Researcher: The target is a PepSY domain-containing protein from Alphaproteobacteria: MRRALPLSAALALSLALPALADVAPPADALPLSEILAQVEASGDVAYFEEVEWDDDGYWEVEYRRADGAKVELKLDPVTGETRR

The starting nanobody, numbered sequentially along its chain, is: QVQLVESGGGLVQAGGSLRLSCAASGNIFRIYRMGWYRQTPGSQRELVATIIFGDDGSAGNTNYVDSVKGRFTISGDNAKNTVYLQMSSLKPEDTAVYYCNLLARLPGSTRFKNYWGQGTQVTVSS

Predicted starting complex, target first:
């Protein structure tokens, strides 16, 4: 009598977790602290509500003005300038 | 979960000094900006002082509203997730609830979020 042992193919899915290593912009980008300082200098910033690195290659920045209005910007990481 | 706890408020005579502290608790990966704001009844919160931290956690630029320049000093200890406001030469006009604010990223997040404390009362008597 022969016993057939089932071979479980443990498929080791090496999932590259996307974007986990890339919270920071490219090496030639300005530091985020410098970009936010430029926004404060050019706008009526009371406080920043949210900041996120977008995988399309820009910073998404939301801030509140002193009057409570929300401003949303997309900023180039190299220059700190608004992009489309 | 992030919580901000302000301390150091109270009643002080005009010309006196207070030191406010704000400690952030929770699992924080990095703080980019902390600040102090103040509010009187019937008004919006007013920026008082802010401090920006660099990518390495070092303290960077500070900013102050004109009415407190030369009297108030913001400082931070990023290793302790704590910001301070040294208030000197206090005036009755400085009477307000003082709020701590931070812009921070939690571990595993690609997003920096804004957090507020509950506030501490500062009362300056003439």

Modeller: All structures and outcomes here come from computation, not from experimental measurement.

Researcher: What does F112L do in the binder's CDR3?

Modeller: It brings a large predicted gain and becomes the current lead. Leucine keeps phenylalanine's contacts with target L32 and V51, including the backbone hydrogen bond to V51, but loses W59. Binder I52 now reaches target E40, so the smaller side chain may let the nanobody settle differently.

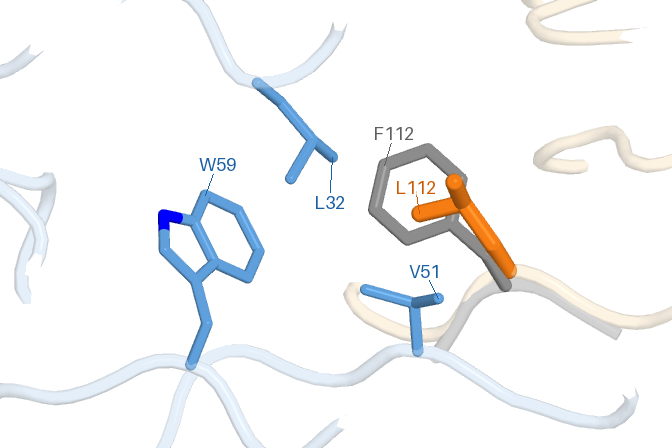
F112L beside target L32, V51 and W59, with the old side chain gray, the new one orange and target residues blue. The close-ups each come from a single predicted structure, whose polar contacts are dashed; some don't hold up in repeat predictions, and the text doesn't count them.

Researcher: What about R33Q+F53L+N101D+L103D?

Modeller: That is predicted to diminish binding sharply, and no reliable complex emerges. In the current lead, binder R33 in CDR1 forms a salt bridge with target E40, and both it and binder L103 lie against target F48. Removing a positive charge and adding two negative ones probably suits this acidic surface poorly.

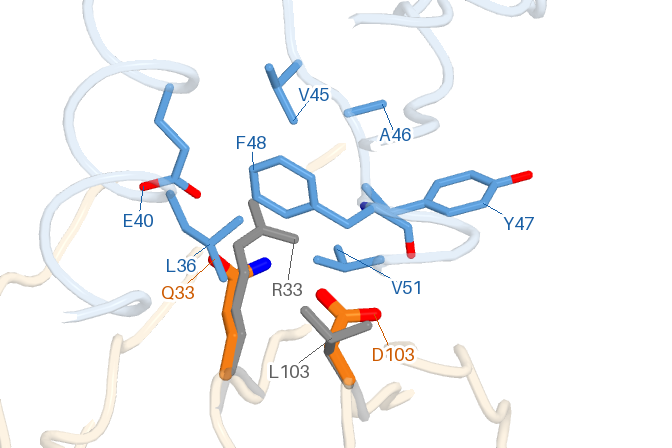
R33Q and L103D, overlaid on the lead's pose, near target E40, A46 and F48.

Researcher: And N101L+R111D+L112Y+K113N, all in CDR3?

Modeller: A large predicted loss, with the binding mode left uncertain. Binder R111 pairs with target E50 and E52, which aspartate would be expected to repel, but any of the four mutations could contribute.

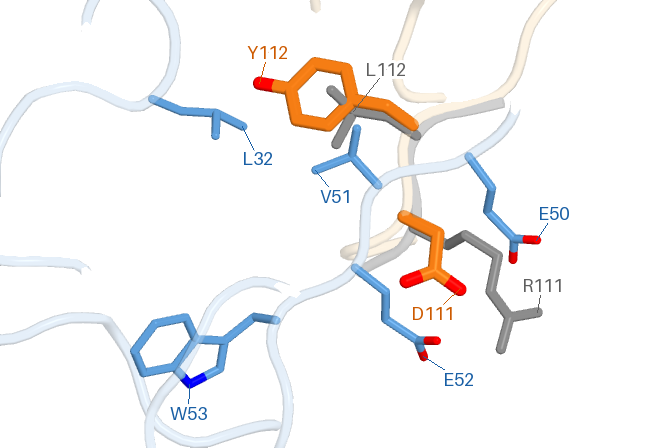
L112Y and R111D, overlaid on the lead's pose, near target L32, E50, V51 and E52.

Researcher: What happens with K113N alone?

Modeller: It is computed to be strongly unfavorable. The lysine only grazes target E49 and E50, and asparagine makes no lasting contact. Binder N114 also loses its contact with target Y47 and its backbone hydrogen bond to E49, while binder N63 loses its bond to target E40. A positive charge near the glutamates may help hold the loop in place.

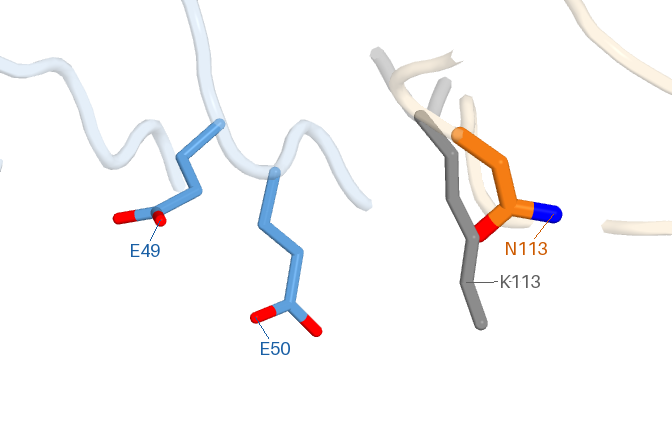
K113N beside target E49 and E50.

Researcher: How does N101I+K113V fare?

Modeller: It is predicted to be very harmful, and the placement becomes unreliable. Both binder positions turn hydrophobic, although N101 only brushes target Y47. Losing the lysine's charge could again matter, but its share is not isolated here.

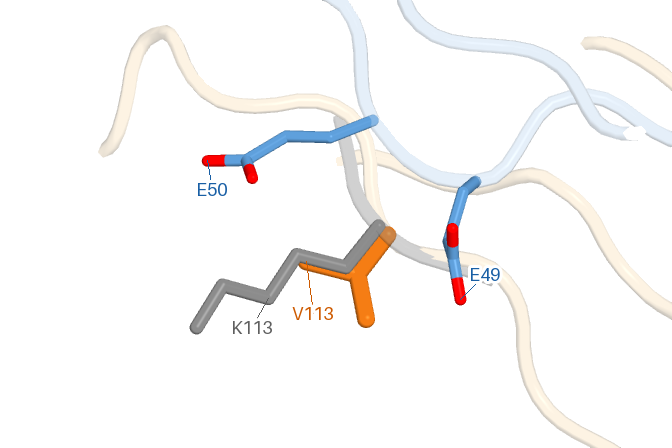
K113V, overlaid on the lead's pose, near target E49 and E50.

Researcher: What comes of I52L+G54R+L106Q+L112F?

Modeller: A large predicted loss. In CDR2, binder L52 keeps target L36 and A37 but gives up isoleucine's contacts with S33 and E40, and binder N63 loses its bond to E40. Binder F112 regains target W59, R54 hardly meets the target, and position 106 has no stable contact either way. A looser hold on the target's helix is a possible cause.

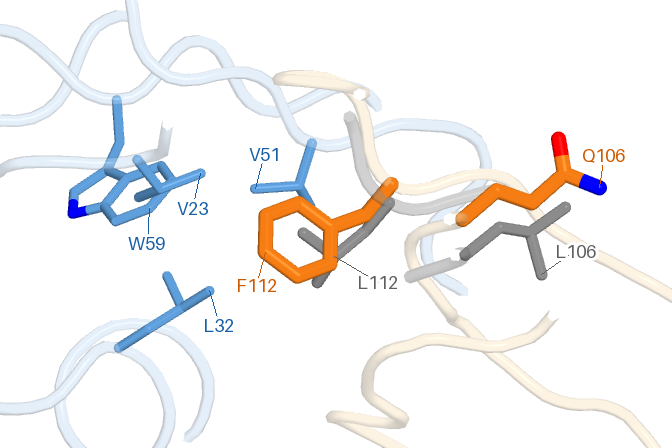
L112F and L106Q, with target V23, L32, V51 and W59.

Researcher: Take I52K+R111W+L112Y+K113H.

Modeller: The set is predicted to diminish binding greatly, leaving no dependable pose. It removes binder R111's salt bridges and the neighboring lysine, and puts a charge where binder I52 rests on target L36 and A37. These effects cannot be separated.

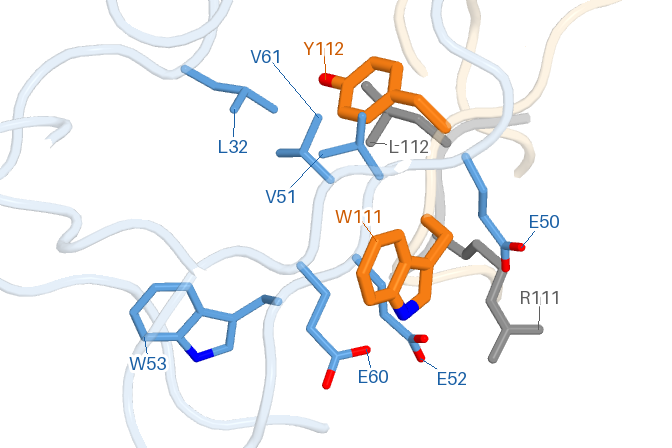
R111W and L112Y, overlaid on the lead's pose, near target L32, E50, V51 and E52.

Researcher: And I52T+F53R+N101R+R111E?

Modeller: This is computed to be highly unfavorable, again without a trustworthy complex. Glutamate at binder 111 would face target E50 and E52, and threonine offers the helix less hydrophobic surface than isoleucine. The two new arginines do not make up the difference and may add trouble.

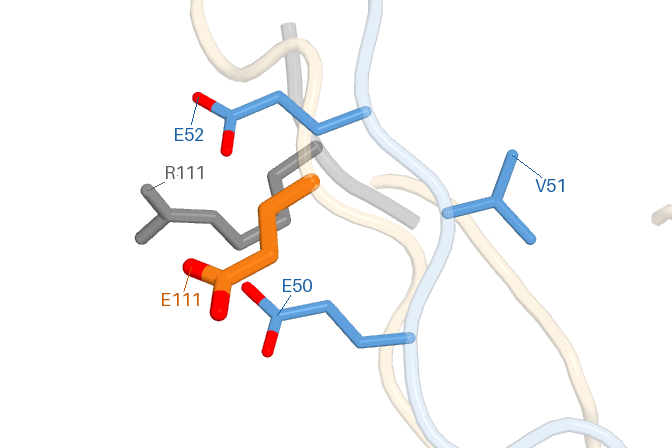
R111E, overlaid on the lead's pose, near target E50, V51 and E52.

Researcher: What does Y32I+I52L+A104L+N114P do?

Modeller: It is predicted to boost binding, and this candidate becomes the current lead. Binder position 32 shifts from target L32 toward S33, while binder L52 covers target L36 and A37. Binder L104 makes no lasting contact, and L112 loses target L32. Proline at 114 still touches target E49, but loses Y47 and lacks the amide hydrogen for the backbone bond. The contacts do not explain the gain, though proline might stiffen CDR3 usefully.

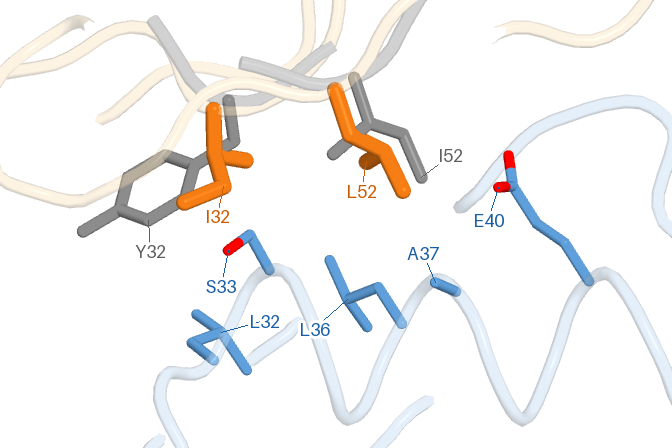
I52L and Y32I beside target L32, S33, L36, A37 and E40.

Researcher: What about G54R+L112F on that background?

Modeller: A predicted gain, so both mutations enter the current lead. Binder F112 restores the contact with target L32 and keeps the backbone bond to V51. Binder L52 reaches target E40, while R54, like glycine, only skims target S33. Both mutations appeared in an earlier unfavorable candidate, so the best residue at 112 seems to depend on its surroundings.

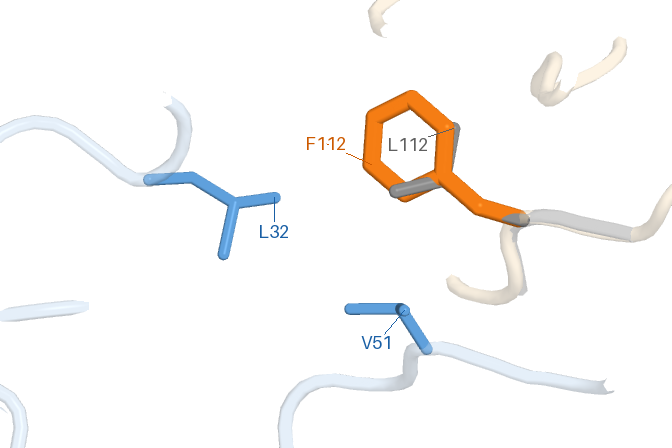
L112F beside target L32 and V51.

Researcher: How does I32L+T110S compare?

Modeller: It is predicted to be harmless but no better, so the current lead stays. Either aliphatic residue at binder 32 now touches target L32, S33 and L36. Serine keeps threonine's hydrogen bond to target E52, suggesting that the methyl group is dispensable.

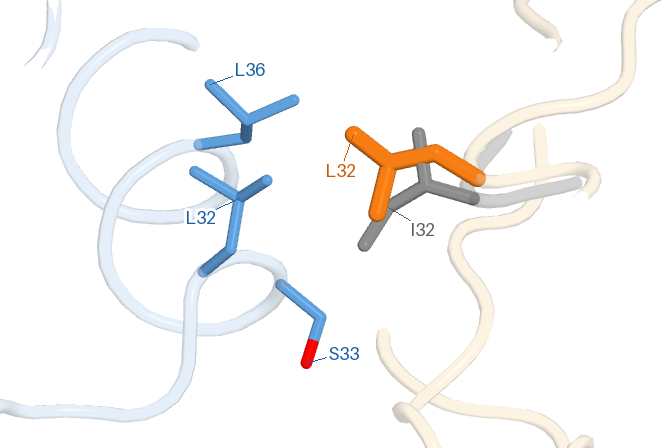
I32L beside target L32, S33 and L36.

Researcher: And L52H+R54Q in CDR2?

Modeller: The pair is computed to be unfavorable. Histidine retains leucine's contacts with target L36, A37 and E40 and adds a hydrogen bond to E40, but binder N63 loses its own bond there. Glutamine at 54 stays peripheral. A polar ring may suit this largely hydrophobic patch less well.

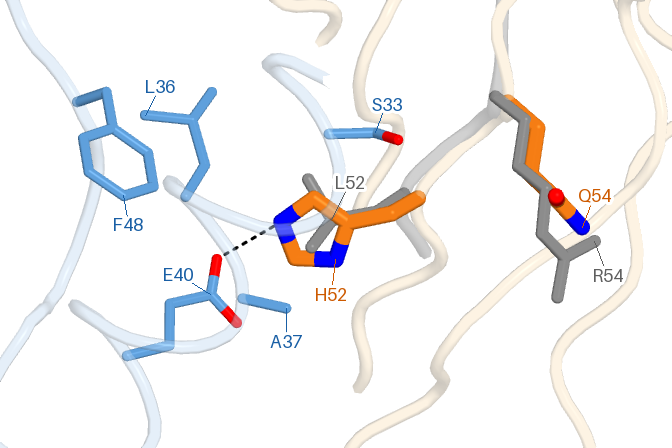
L52H and R54Q beside target S33, L36, A37 and E40.

Researcher: What if I32Y+R54G restores two starting residues?

Modeller: That gives a large predicted loss. Tyrosine touches only target L32, where isoleucine also reaches S33 and L36. Binder L52 loses target L36 and E40, and binder N63's bond to E40 disappears. The bulky ring may unseat the binder from the helix, although glycine's flexibility could contribute.

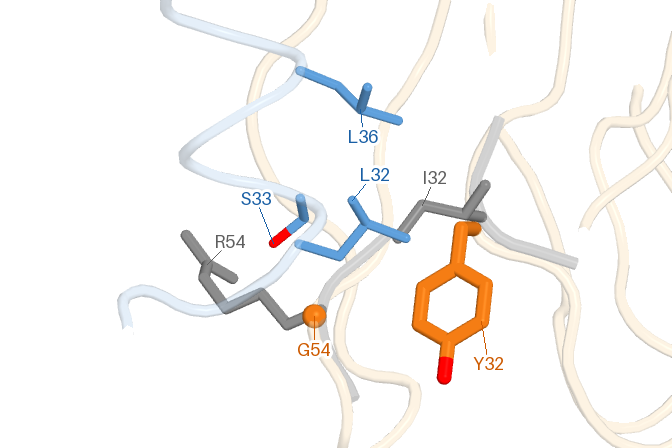
I32Y and R54G beside target L32, S33 and L36.

Researcher: What does R54N do by itself?

Modeller: It is predicted to be neutral and is not carried forward. Asparagine hydrogen-bonds to target S33 and binder K113 gains a salt bridge with target E50, while binder I32 loses S33. Arginine's charge appears unnecessary here.

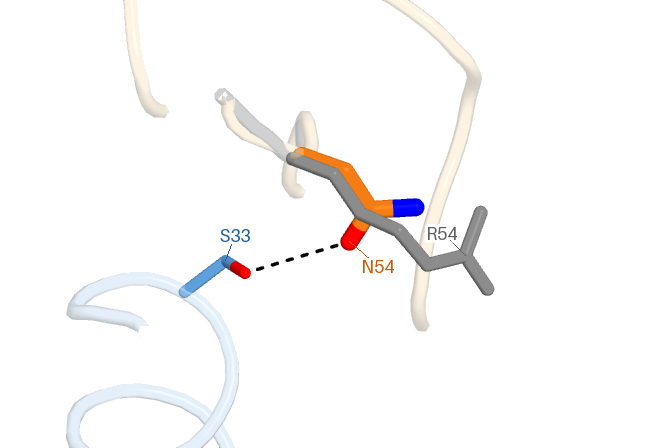
R54N beside target S33.

Researcher: And N101R alone?

Modeller: It is predicted to be severely harmful, with no convincing bound arrangement. The asparagine's faint contact with target Y47 does not explain that. A long, charged side chain may crowd the interface or disturb the base of CDR3.

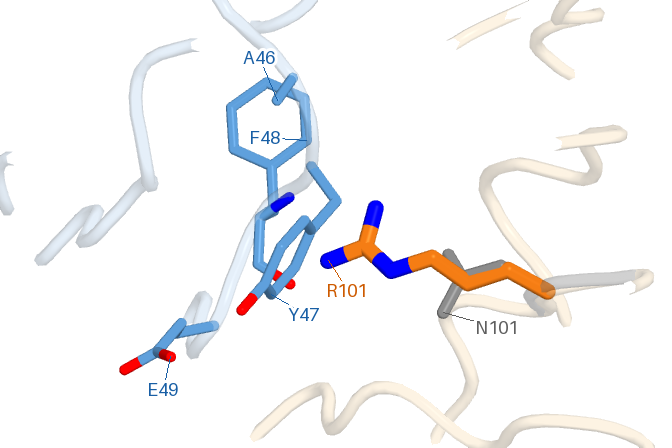
N101R, overlaid on the lead's pose, near target A46, Y47, F48 and E49.

Researcher: How about P114F?

Modeller: Binding is predicted to diminish steeply, and the pose becomes doubtful. Proline sits against target E49, as the original asparagine did. Since both compact residues are accommodated, phenylalanine may be too bulky beside this strand.

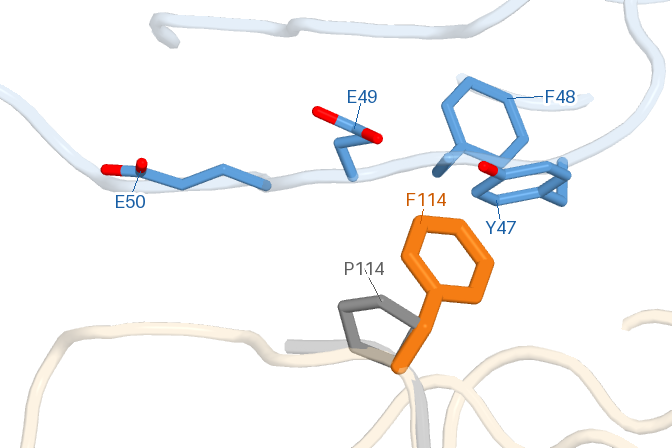
P114F, overlaid on the lead's pose, near target Y47, F48, E49 and E50.

Researcher: Which design comes out best overall?

Modeller: The one carrying Y32I+I52L+G54R+A104L+N114P, with position 112 back to phenylalanine. It has a confidently modelled interface and a large predicted gain over the start: QVQLVESGGGLVQAGGSLRLSCAASGNIFRIIRMGWYRQTPGSQRELVATILFRDDGSAGNTNYVDSVKGRFTISGDNAKNTVYLQMSSLKPEDTAVYYCNLLLRLPGSTRFKPYWGQGTQVTVSS

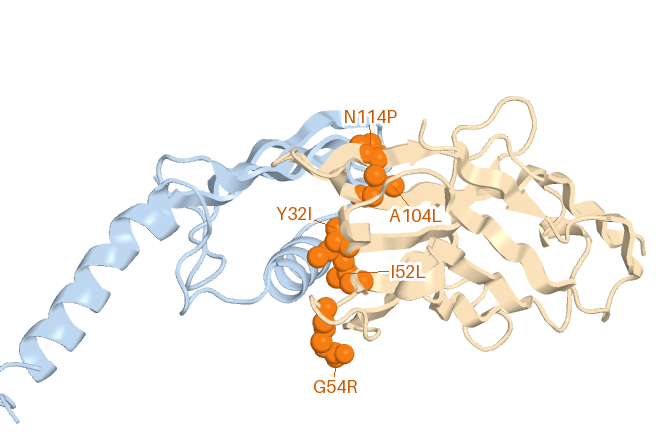
The final complex, with the target pale blue, the binder pale orange and side chains that differ from the start as orange spheres.

Researcher: So what does this target want from a binder?

Modeller: Against the target's helix, the predictions favor aliphatic residues at binder 32 and 52, with binder R33 and N63 engaging target E40. Along the target's strand, they favor hydrophobic contact from binder Y37, L103 and W116 to target A46, F48 and Y47 respectively. Binder 112 suits phenylalanine or leucine, depending on context, with its backbone bonded to target V51. The target's E49, E50 and E52 appear to call for binder R111 and K113, with a small hydroxyl side chain at 110.

The predictions disfavor asparagine at binder 113, arginine at 101 and phenylalanine at 114, each harmful alone. Acidic residues facing the target's glutamates and polar residues at binder 52 also look best avoided, though that evidence comes only from combined mutations.